# Mutating a minibinder against a PEP-CTERM protein

The target was a PEP-CTERM protein-sorting domain-containing protein from Rubrivivax pictus.

Target sequence: MAVQAGTQTFEVKANANSLATTARDAVPLNTGITLNLGDALAISATGLWDGGGCGIFDANGTTCYGNDPITGINYFSLIGKIGADALADNTWFKVGTSYSGVAASAGTLYLAFLDTDSFNNSGFVTASVTAVPEAASWALMLAGLAGVTAVRQVRRRQRA

Starting binder: SDGLSPAEKKKNQKAFIAYSMKKHKRYLVQTIADLAQAKKNLASGSPAQREQAKEDVPEYKLQQLKIERYLSKLAEQ

Folding the sequences together gives this model.
């Protein structure tokens, strides 16, 4: 069973939602989506934003300046984090324009524009976020397995 | 990709690191000064200044740690 009704969209702004090491007024976007360990997480993002250098980019960001040395992720990317920890920057993961993963921790999903500060940043990407509880994921996997098994049995009789 | 050669990307990264080092060293000096002022306000300020300083001191301490960590990581590049 898909949890399509749980899909939510967010504007992640390059200025207001920057992961800035020194800017006090720029904060990662709190999505309010709470995850448990093992929940499936899917995020897609559209739109363009500007970090004030090297051009305008989608959520995949730029390789123009290499990777941020704290997160290891390329600048101007859409990034995500589960849980709030001011100094745990190594727990950020790259979202880009498409992300699929399993929550490795429990907490609230935060989204951000990866930059060192928010000065002269503009634009936003629209992130569509779907979270599927682990129990529902197992149920979907079991239903899919049952369907595949049934199809293979029918095909074997037809080919024989 | 960005349409830039590997050499152009390396040049841009080197320039960005140098710029970021200089900028964050300035931020660090400012943050240390702001923390010192907030600590003074906490110790001897008006009631309003003391209440604001209770919020400011931990915030500036965290900001200083973030800047120092970033500078350390940039120096490793």
């Amino acid at each position: 069973m898909a949890v399509q009704a749980g899909t939510q969209t967010f504007e992640v702004k390059a200025n207001a939602n920057s992961l800035a090491t020194t800017a006090r007024d720029a904060v990662p976007l709190n999505t309010g989506i709470t995850l448990n360990l093992g929940d499936a997480l899917a995020i897609s993002a559209t739109g363009l934003w500007d970090g004030g250098g090297c051009g305008i980019f989608d959520a995949n960001g730029t390789t123009c300046y290499g990777n941020d040395p704290i997160t290891g992720i390329n600048y101007f990317s859409l990034i995500g984090k589960i849980g709030a920890d001011a100094l745990a920057d190594n727990t950020w993961f790259k979202v880009g324009t498409s992300y699929s993963g399993v929550a490795a921790s429990a907490g609230t999903l935060y989204l951000a524009f990866l930059d060192t500060d928010s000065f002269n940043n503009s634009g936003f990407v629209t992130a569509s976020v779907t979270a599927v509880p682990e129990a529902a994921s197992w149920a979907l996997m079991l239903a899919g397995l049952a369907g595949v098994t049934a199809v293979r049995q029918v095909r074997r009789r037809q080919r024989a | 990709s960005d349409g830039l050669s590997p050499a152009e990307k390396k040049k841009n990264q080197k320039a960005f690191i140098a710029y970021s080092m200089k900028k964050h060293k300035r931020y660090l000096v400012q943050t240390i000064a702001d923390l010192a002022q907030a600590k003074k306000n906490l110790a001897s300020g008006s009631p309003a200044q003391r209440e604001q300083a209770k919020e400011d001191v931990p915030e500036y301490k965290l900001q200083q740690l973030k800047i120092e960590r970033y500078l350390s990581k940039l120096a490793e590049q």

None of these binders was made or tested, so every structure and outcome here is a prediction.

1. We begin with K73I, in the binder's second helix, where the lysine lay against the target's P69 and I70. Compared with the starting design, this was a predicted loss. The mutant could not be placed reliably on the target. Perhaps a stiff, branched isoleucine could not follow the surface as the flexible lysine did.

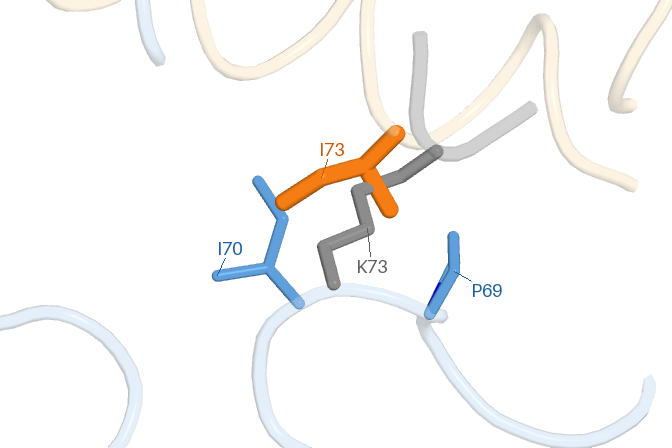
K73I beside the target's P69 and I70, with the old side chain gray, the new one orange and target residues blue. These views use one predicted model apiece and draw its polar contacts as dashes; the text goes by what most predictions agree on, which may be fewer bonds.

2. Again from the starting design, Y60F removed the hydroxyl from a second-helix tyrosine that hydrogen-bonded to and rested on the target's R24. Predicted binding was essentially unchanged, and the mutation was left behind. The phenylalanine only grazed R24, which suggests that this contact contributed little.

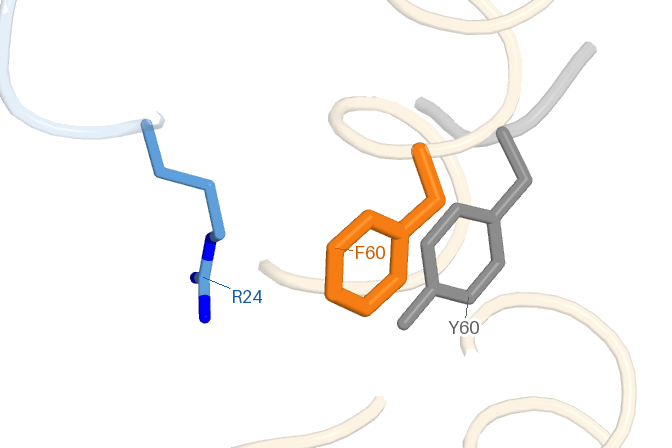
Y60F beside the target's R24.

3. Now take L4V, K66Q and R69E together. The binder's L4, in its opening loop, touched target C64. On the second helix, K66 touched target A86, while R69 lay on I70, hydrogen-bonded to the backbone of L87 and formed a salt bridge with D89. The combination was expected to hurt badly, and no dependable complex emerged. A glutamate facing the negative D89 is a natural suspect, although no mutation was tried alone.

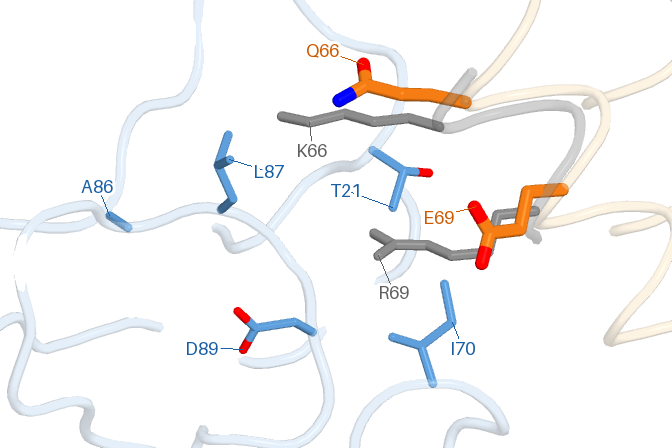
K66Q and R69E near the target's T21, I70, A86, L87 and D89.

4. S20N changed a first-helix serine that had no lasting contact with the target. It was computed to be favorable, and this became the best design so far. The asparagine nestled against target T116 and hydrogen-bonded to it. Its longer side chain probably bridged a gap that serine could not span.

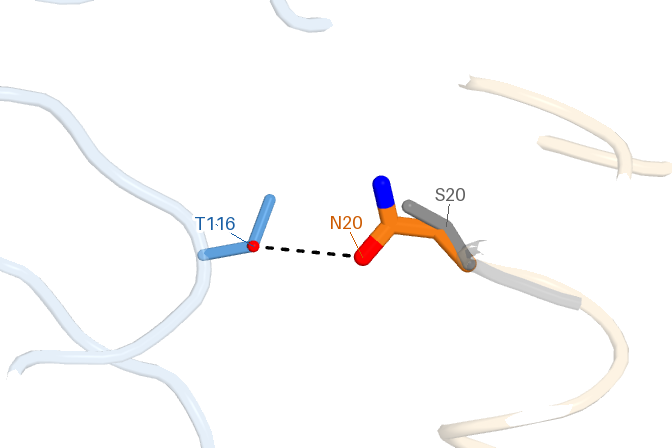
S20N beside the target's T116.

5. Onto that design went D56Y and K73L, both in the second helix. D56 had formed a salt bridge with target R24, and K73 lay on target P69 and I70. The pair brought a predicted loss. The tyrosine leaned on R24 without pairing with its charge, and the leucine kept the lysine's partners. The binder's R69 also let go of target D89, and its Y70 of target T21. The lost salt bridges may explain the result, but neither mutation can be singled out.

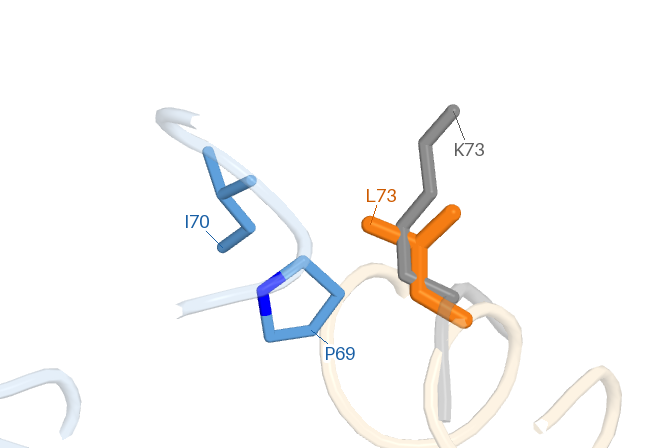
K73L beside the target's P69 and I70.

6. Q63A trimmed a second-helix glutamine that rested on target T22. The computed effect was neutral, so design 4 remained the best so far. The alanine made no lasting contact, and the binder's D56 and E59 lost their salt bridges to target R24. The contacts do not explain why this cost so little.

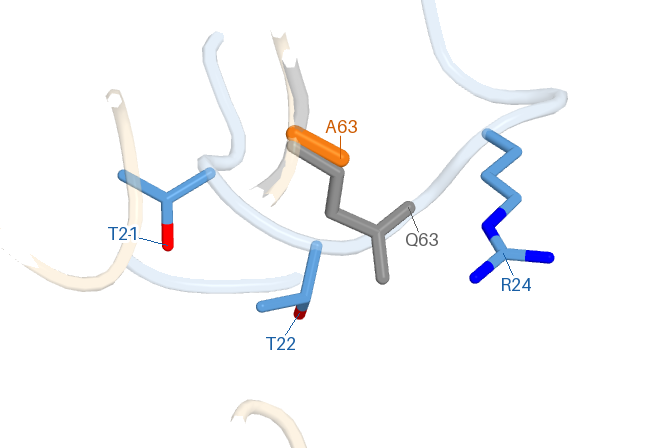
Q63A near the target's T21, T22 and R24.

7. R26G, Y27H and E59Y spanned both helices. R26 had no regular partner, Y27 lay against target T22, and E59 formed a salt bridge with target R24. Together they were expected to help, and all were carried forward. G26 stayed out of contact, H27 kept T22, and Y59 settled against R24, while the binder's Y60 left that arginine. The binder's Q63 moved from target T22 to T21, hydrogen-bonding to its backbone. An aromatic ring can sit well against arginine, so Y59 may have contributed, but the credit belongs to the set.

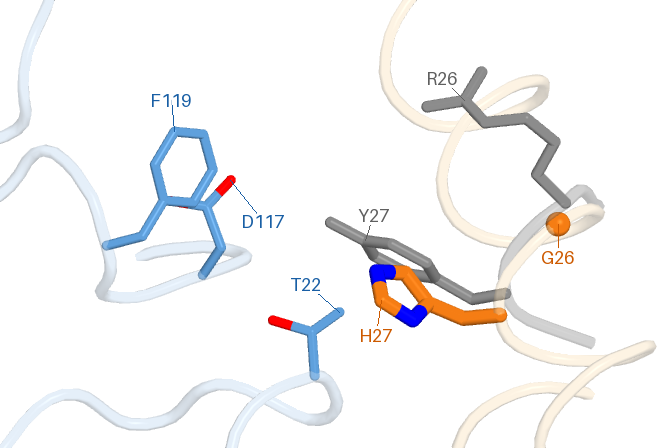
Y27H and R26G near the target's T22, D117 and F119.

8. Next came S1D and K66R. The binder's first residue had no persistent contact, and K66 touched target A86. The result was a predicted gain, making this the best design so far. D1 remained free, but R66 lay against target T21 and L87 and hydrogen-bonded to the backbone of L19. Meanwhile the binder's L62 left target A86, and its R69 lost the bond to L87. Arginine's broad, hydrogen-donating tip plausibly suited this spot between target loops, though S1D may also have played a part.

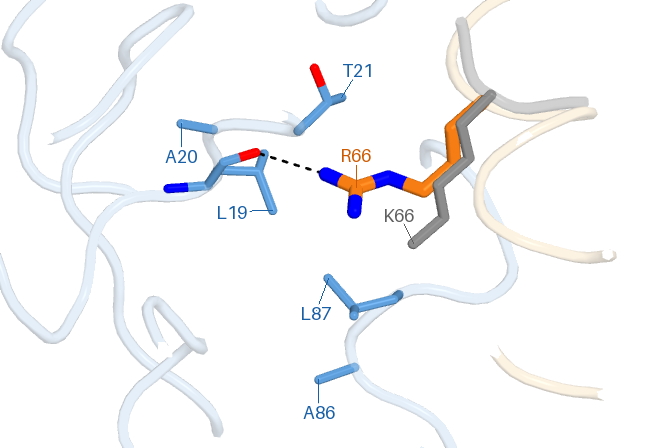
K66R among the target's L19, A20, T21, A86 and L87.

9. Consider F16V, Q63R and Q77A. F16, on the first helix, sat against target Y65, Y75 and T116. Q63 touched and hydrogen-bonded to target T21, and the terminal Q77 brushed target N67 and P69. Against design 8, this was computed to be strongly unfavorable. No trustworthy binding position was found. Valine may have been too small for the tyrosine patch, or arginine too large beside T21, and this design cannot separate those possibilities.

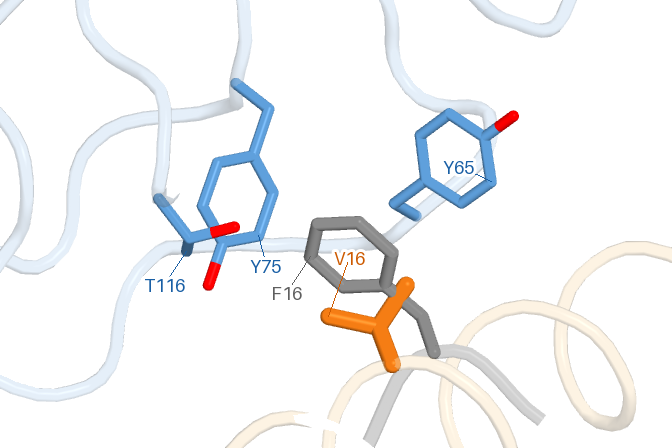
F16V near the target's Y65, Y75 and T116.

10. F16L came with R69F and L74D. F16 occupied that same patch, R69 by now rested only on target I70, and L74, late in the second helix, skimmed target P69. The predicted loss was large. L16 kept both tyrosines but missed T116, F69 stayed on I70, and D74 still skimmed P69. The binder's first helix picked up contacts with target C64, N67 and P69, while its Q63 and R66 no longer rested on T21 and its Y70 left P69. The contacts gained apparently could not make up for those lost.

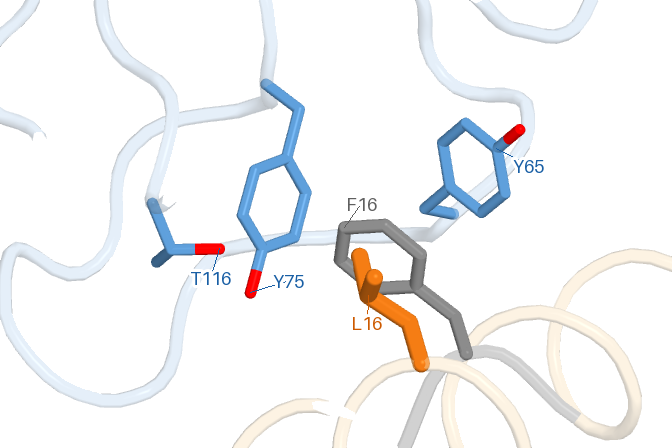
F16L near the target's Y65, Y75 and T116.

11. F16M then changed the phenylalanine alone, at its seat on target Y65, Y75 and T116. It was expected to hurt. Methionine reached the tyrosines but not T116. The binder's Y19 and R69 found target D117 and N90, but its Q63 no longer lay on T21 and its R66 lost the bond to L19. A flat, rigid ring probably filled this patch better than a flexible chain.

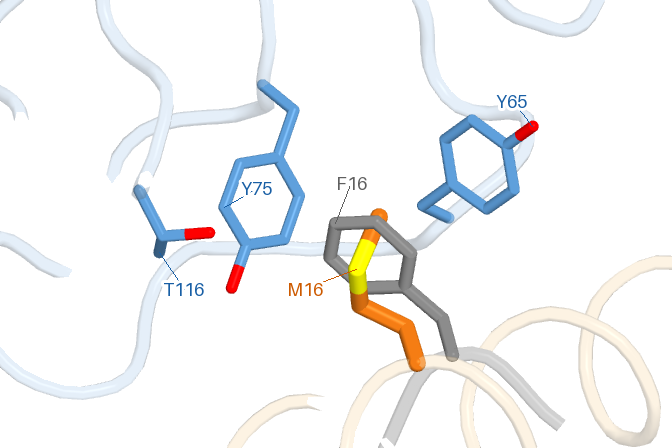
F16M near the target's Y65, Y75 and T116.

12. K23Q, Q52E and Q63E each made the binder more negative. K23, on the first helix, formed a salt bridge with target D117. On the second, Q52 brushed target R24, and Q63 hydrogen-bonded to the backbone of T21. A large predicted loss followed. Q23 and E52 held no contacts, E63 scarcely reached T21, and the binder's R66 lost its bond to target L19. The broken salt bridge and backbone bonds are likely contributors, with their shares unknown.

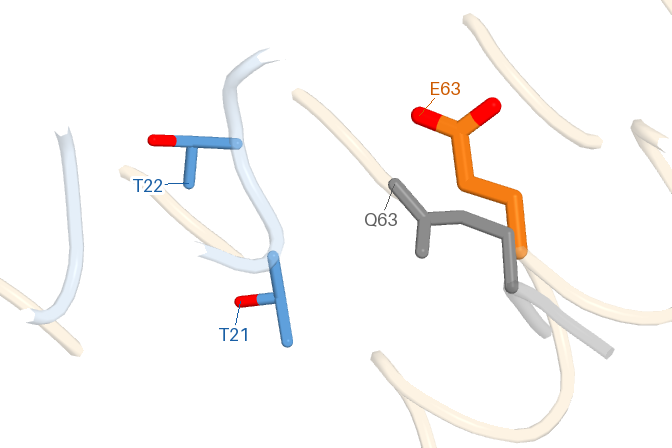
Q63E near the target's T21 and T22.

13. Q63N shortened the glutamine bonded to target T21, and R69H replaced the arginine lying on target I70. This pair was computed to be highly unfavorable. N63 only grazed T21, while H69 kept I70. New contacts from the binder's Q13 to target G66, and from its H24 to T116, did not compensate. Lost reach at 63 or lost charge at 69 could be responsible, although Q63A had been tolerated in an earlier background.

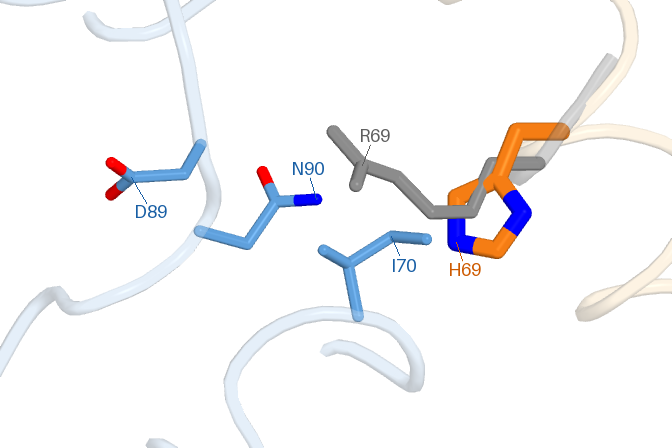
R69H near the target's I70, D89 and N90.

14. L62F enlarged a second-helix leucine that lay against target L87 and A88. The mutation was expected to hurt. Phenylalanine retained only L87, and the binder's neighboring Q63 stopped resting on target T21. The ring may have fitted this nonpolar spot less neatly and nudged the helix.

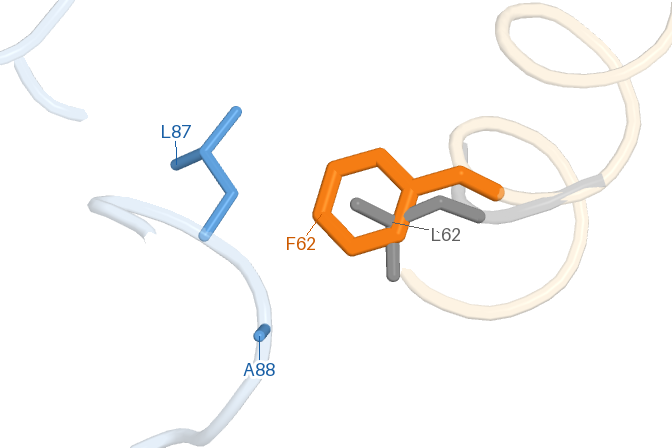
L62F beside the target's L87 and A88.

15. F16P and N20H changed residues one turn apart on the first helix. F16 touched target Y65, Y75 and T116, and N20 hydrogen-bonded to T116. Here the prediction was a severe loss, with no credible placement on the target. Proline lacks the backbone hydrogen that a helix needs and may have distorted it, though the histidine could also have interfered.

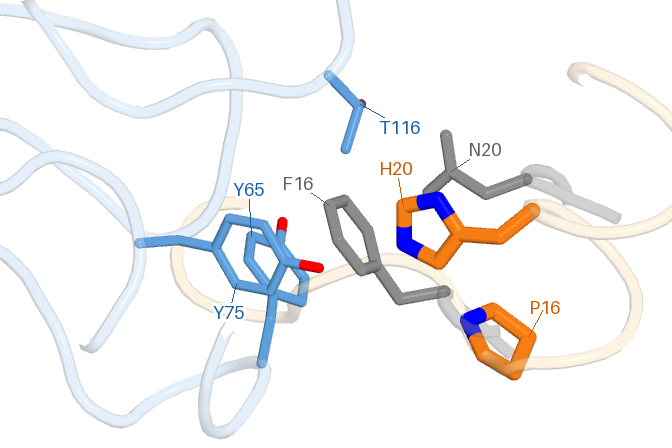
F16P and N20H, with the variant laid onto the earlier design's pose, near the target's Y65, Y75 and T116.

16. Y59F took the hydroxyl from the binder's tyrosine lying against target R24. This was computed to be unfavorable. The ring stayed on R24, yet the binder's Q63 and R66 lost their bonds to the backbone of target T21 and L19. The hydroxyl had no evident bonding partner, so the contacts leave its role unclear.

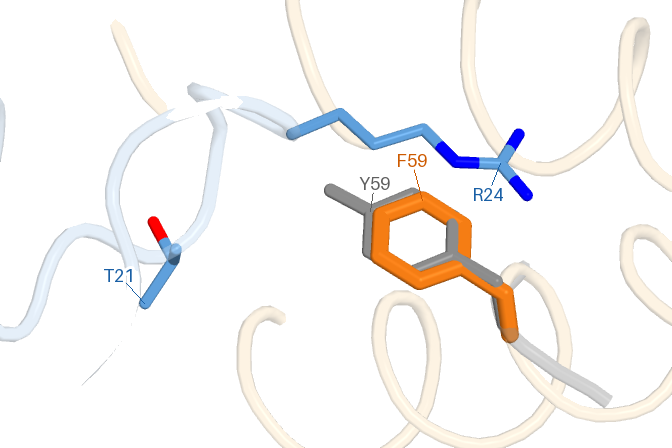
Y59F near the target's T21 and R24.

17. D56E lengthened the binder's aspartate that paired with target R24, keeping its charge. The outcome was a predicted loss. Glutamate held no lasting contact, and the binder's Q63 no longer lay against target T21. The extra carbon probably put the acid out of position, so charge alone seemed insufficient.

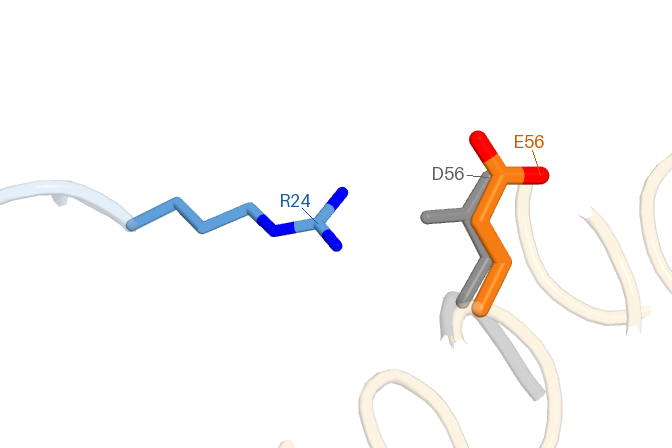
D56E beside the target's R24.

18. D2M and Q77I altered opposite ends of the binder. D2 touched target F57 and T62 and hydrogen-bonded to T62, T63 and C64, while Q77 brushed target N67 and P69. Predicted binding stayed about level, and the pair was not kept. M2 merely skimmed target C54, whereas I77 settled on P69. Either the effects offset each other or these ends mattered little.

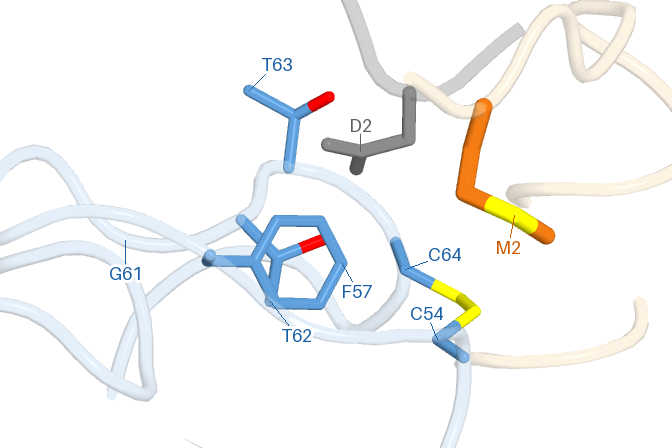
D2M near the target's C54, F57, G61, T62, T63 and C64.

The best design overall was design 8, which carried S1D, S20N, R26G, Y27H, E59Y and K66R. Its modelled interface was confident, and it showed a large predicted gain over the start.

Final binder: DDGLSPAEKKKNQKAFIAYNMKKHKGHLVQTIADLAQAKKNLASGSPAQREQAKEDVPYYKLQQLRIERYLSKLAEQ

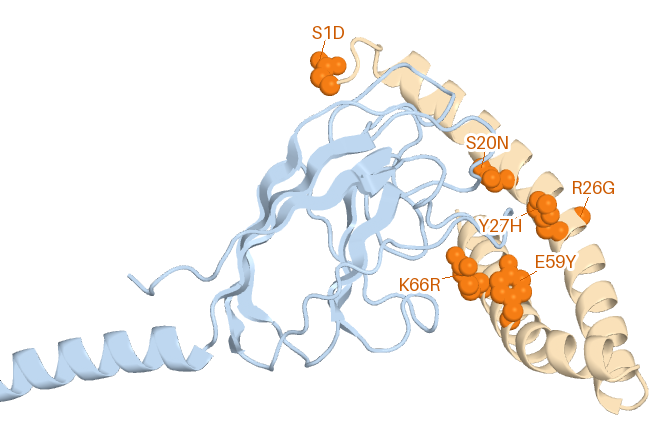
The whole final complex, with the target pale blue, the binder pale orange and side chains that differ from the start as orange spheres.

So what did this target want? On the binder's first helix, the predictions favored an aromatic F16 against target Y65 and Y75, and a hydrogen-bonding N20 at T116. On the second, they favored the short acid D56 and the tyrosine Y59 at target R24, a leucine at 62 against L87 and A88, and a flexible K73 over P69 and I70.

With less certainty, since the evidence came from combined mutations, they favored a positive K23 opposite target D117, R66 reaching the backbone of L19, Q63 at T21, and R69 beside I70. The binder's Y70 stayed at the interface but was never varied.

The predictions argued against replacing the ring at 16, lengthening the acid at 56, removing the hydroxyl at 59, enlarging 62 or putting isoleucine at 73. They also gave reason to avoid proline within the first helix and charge reversal opposite target D89.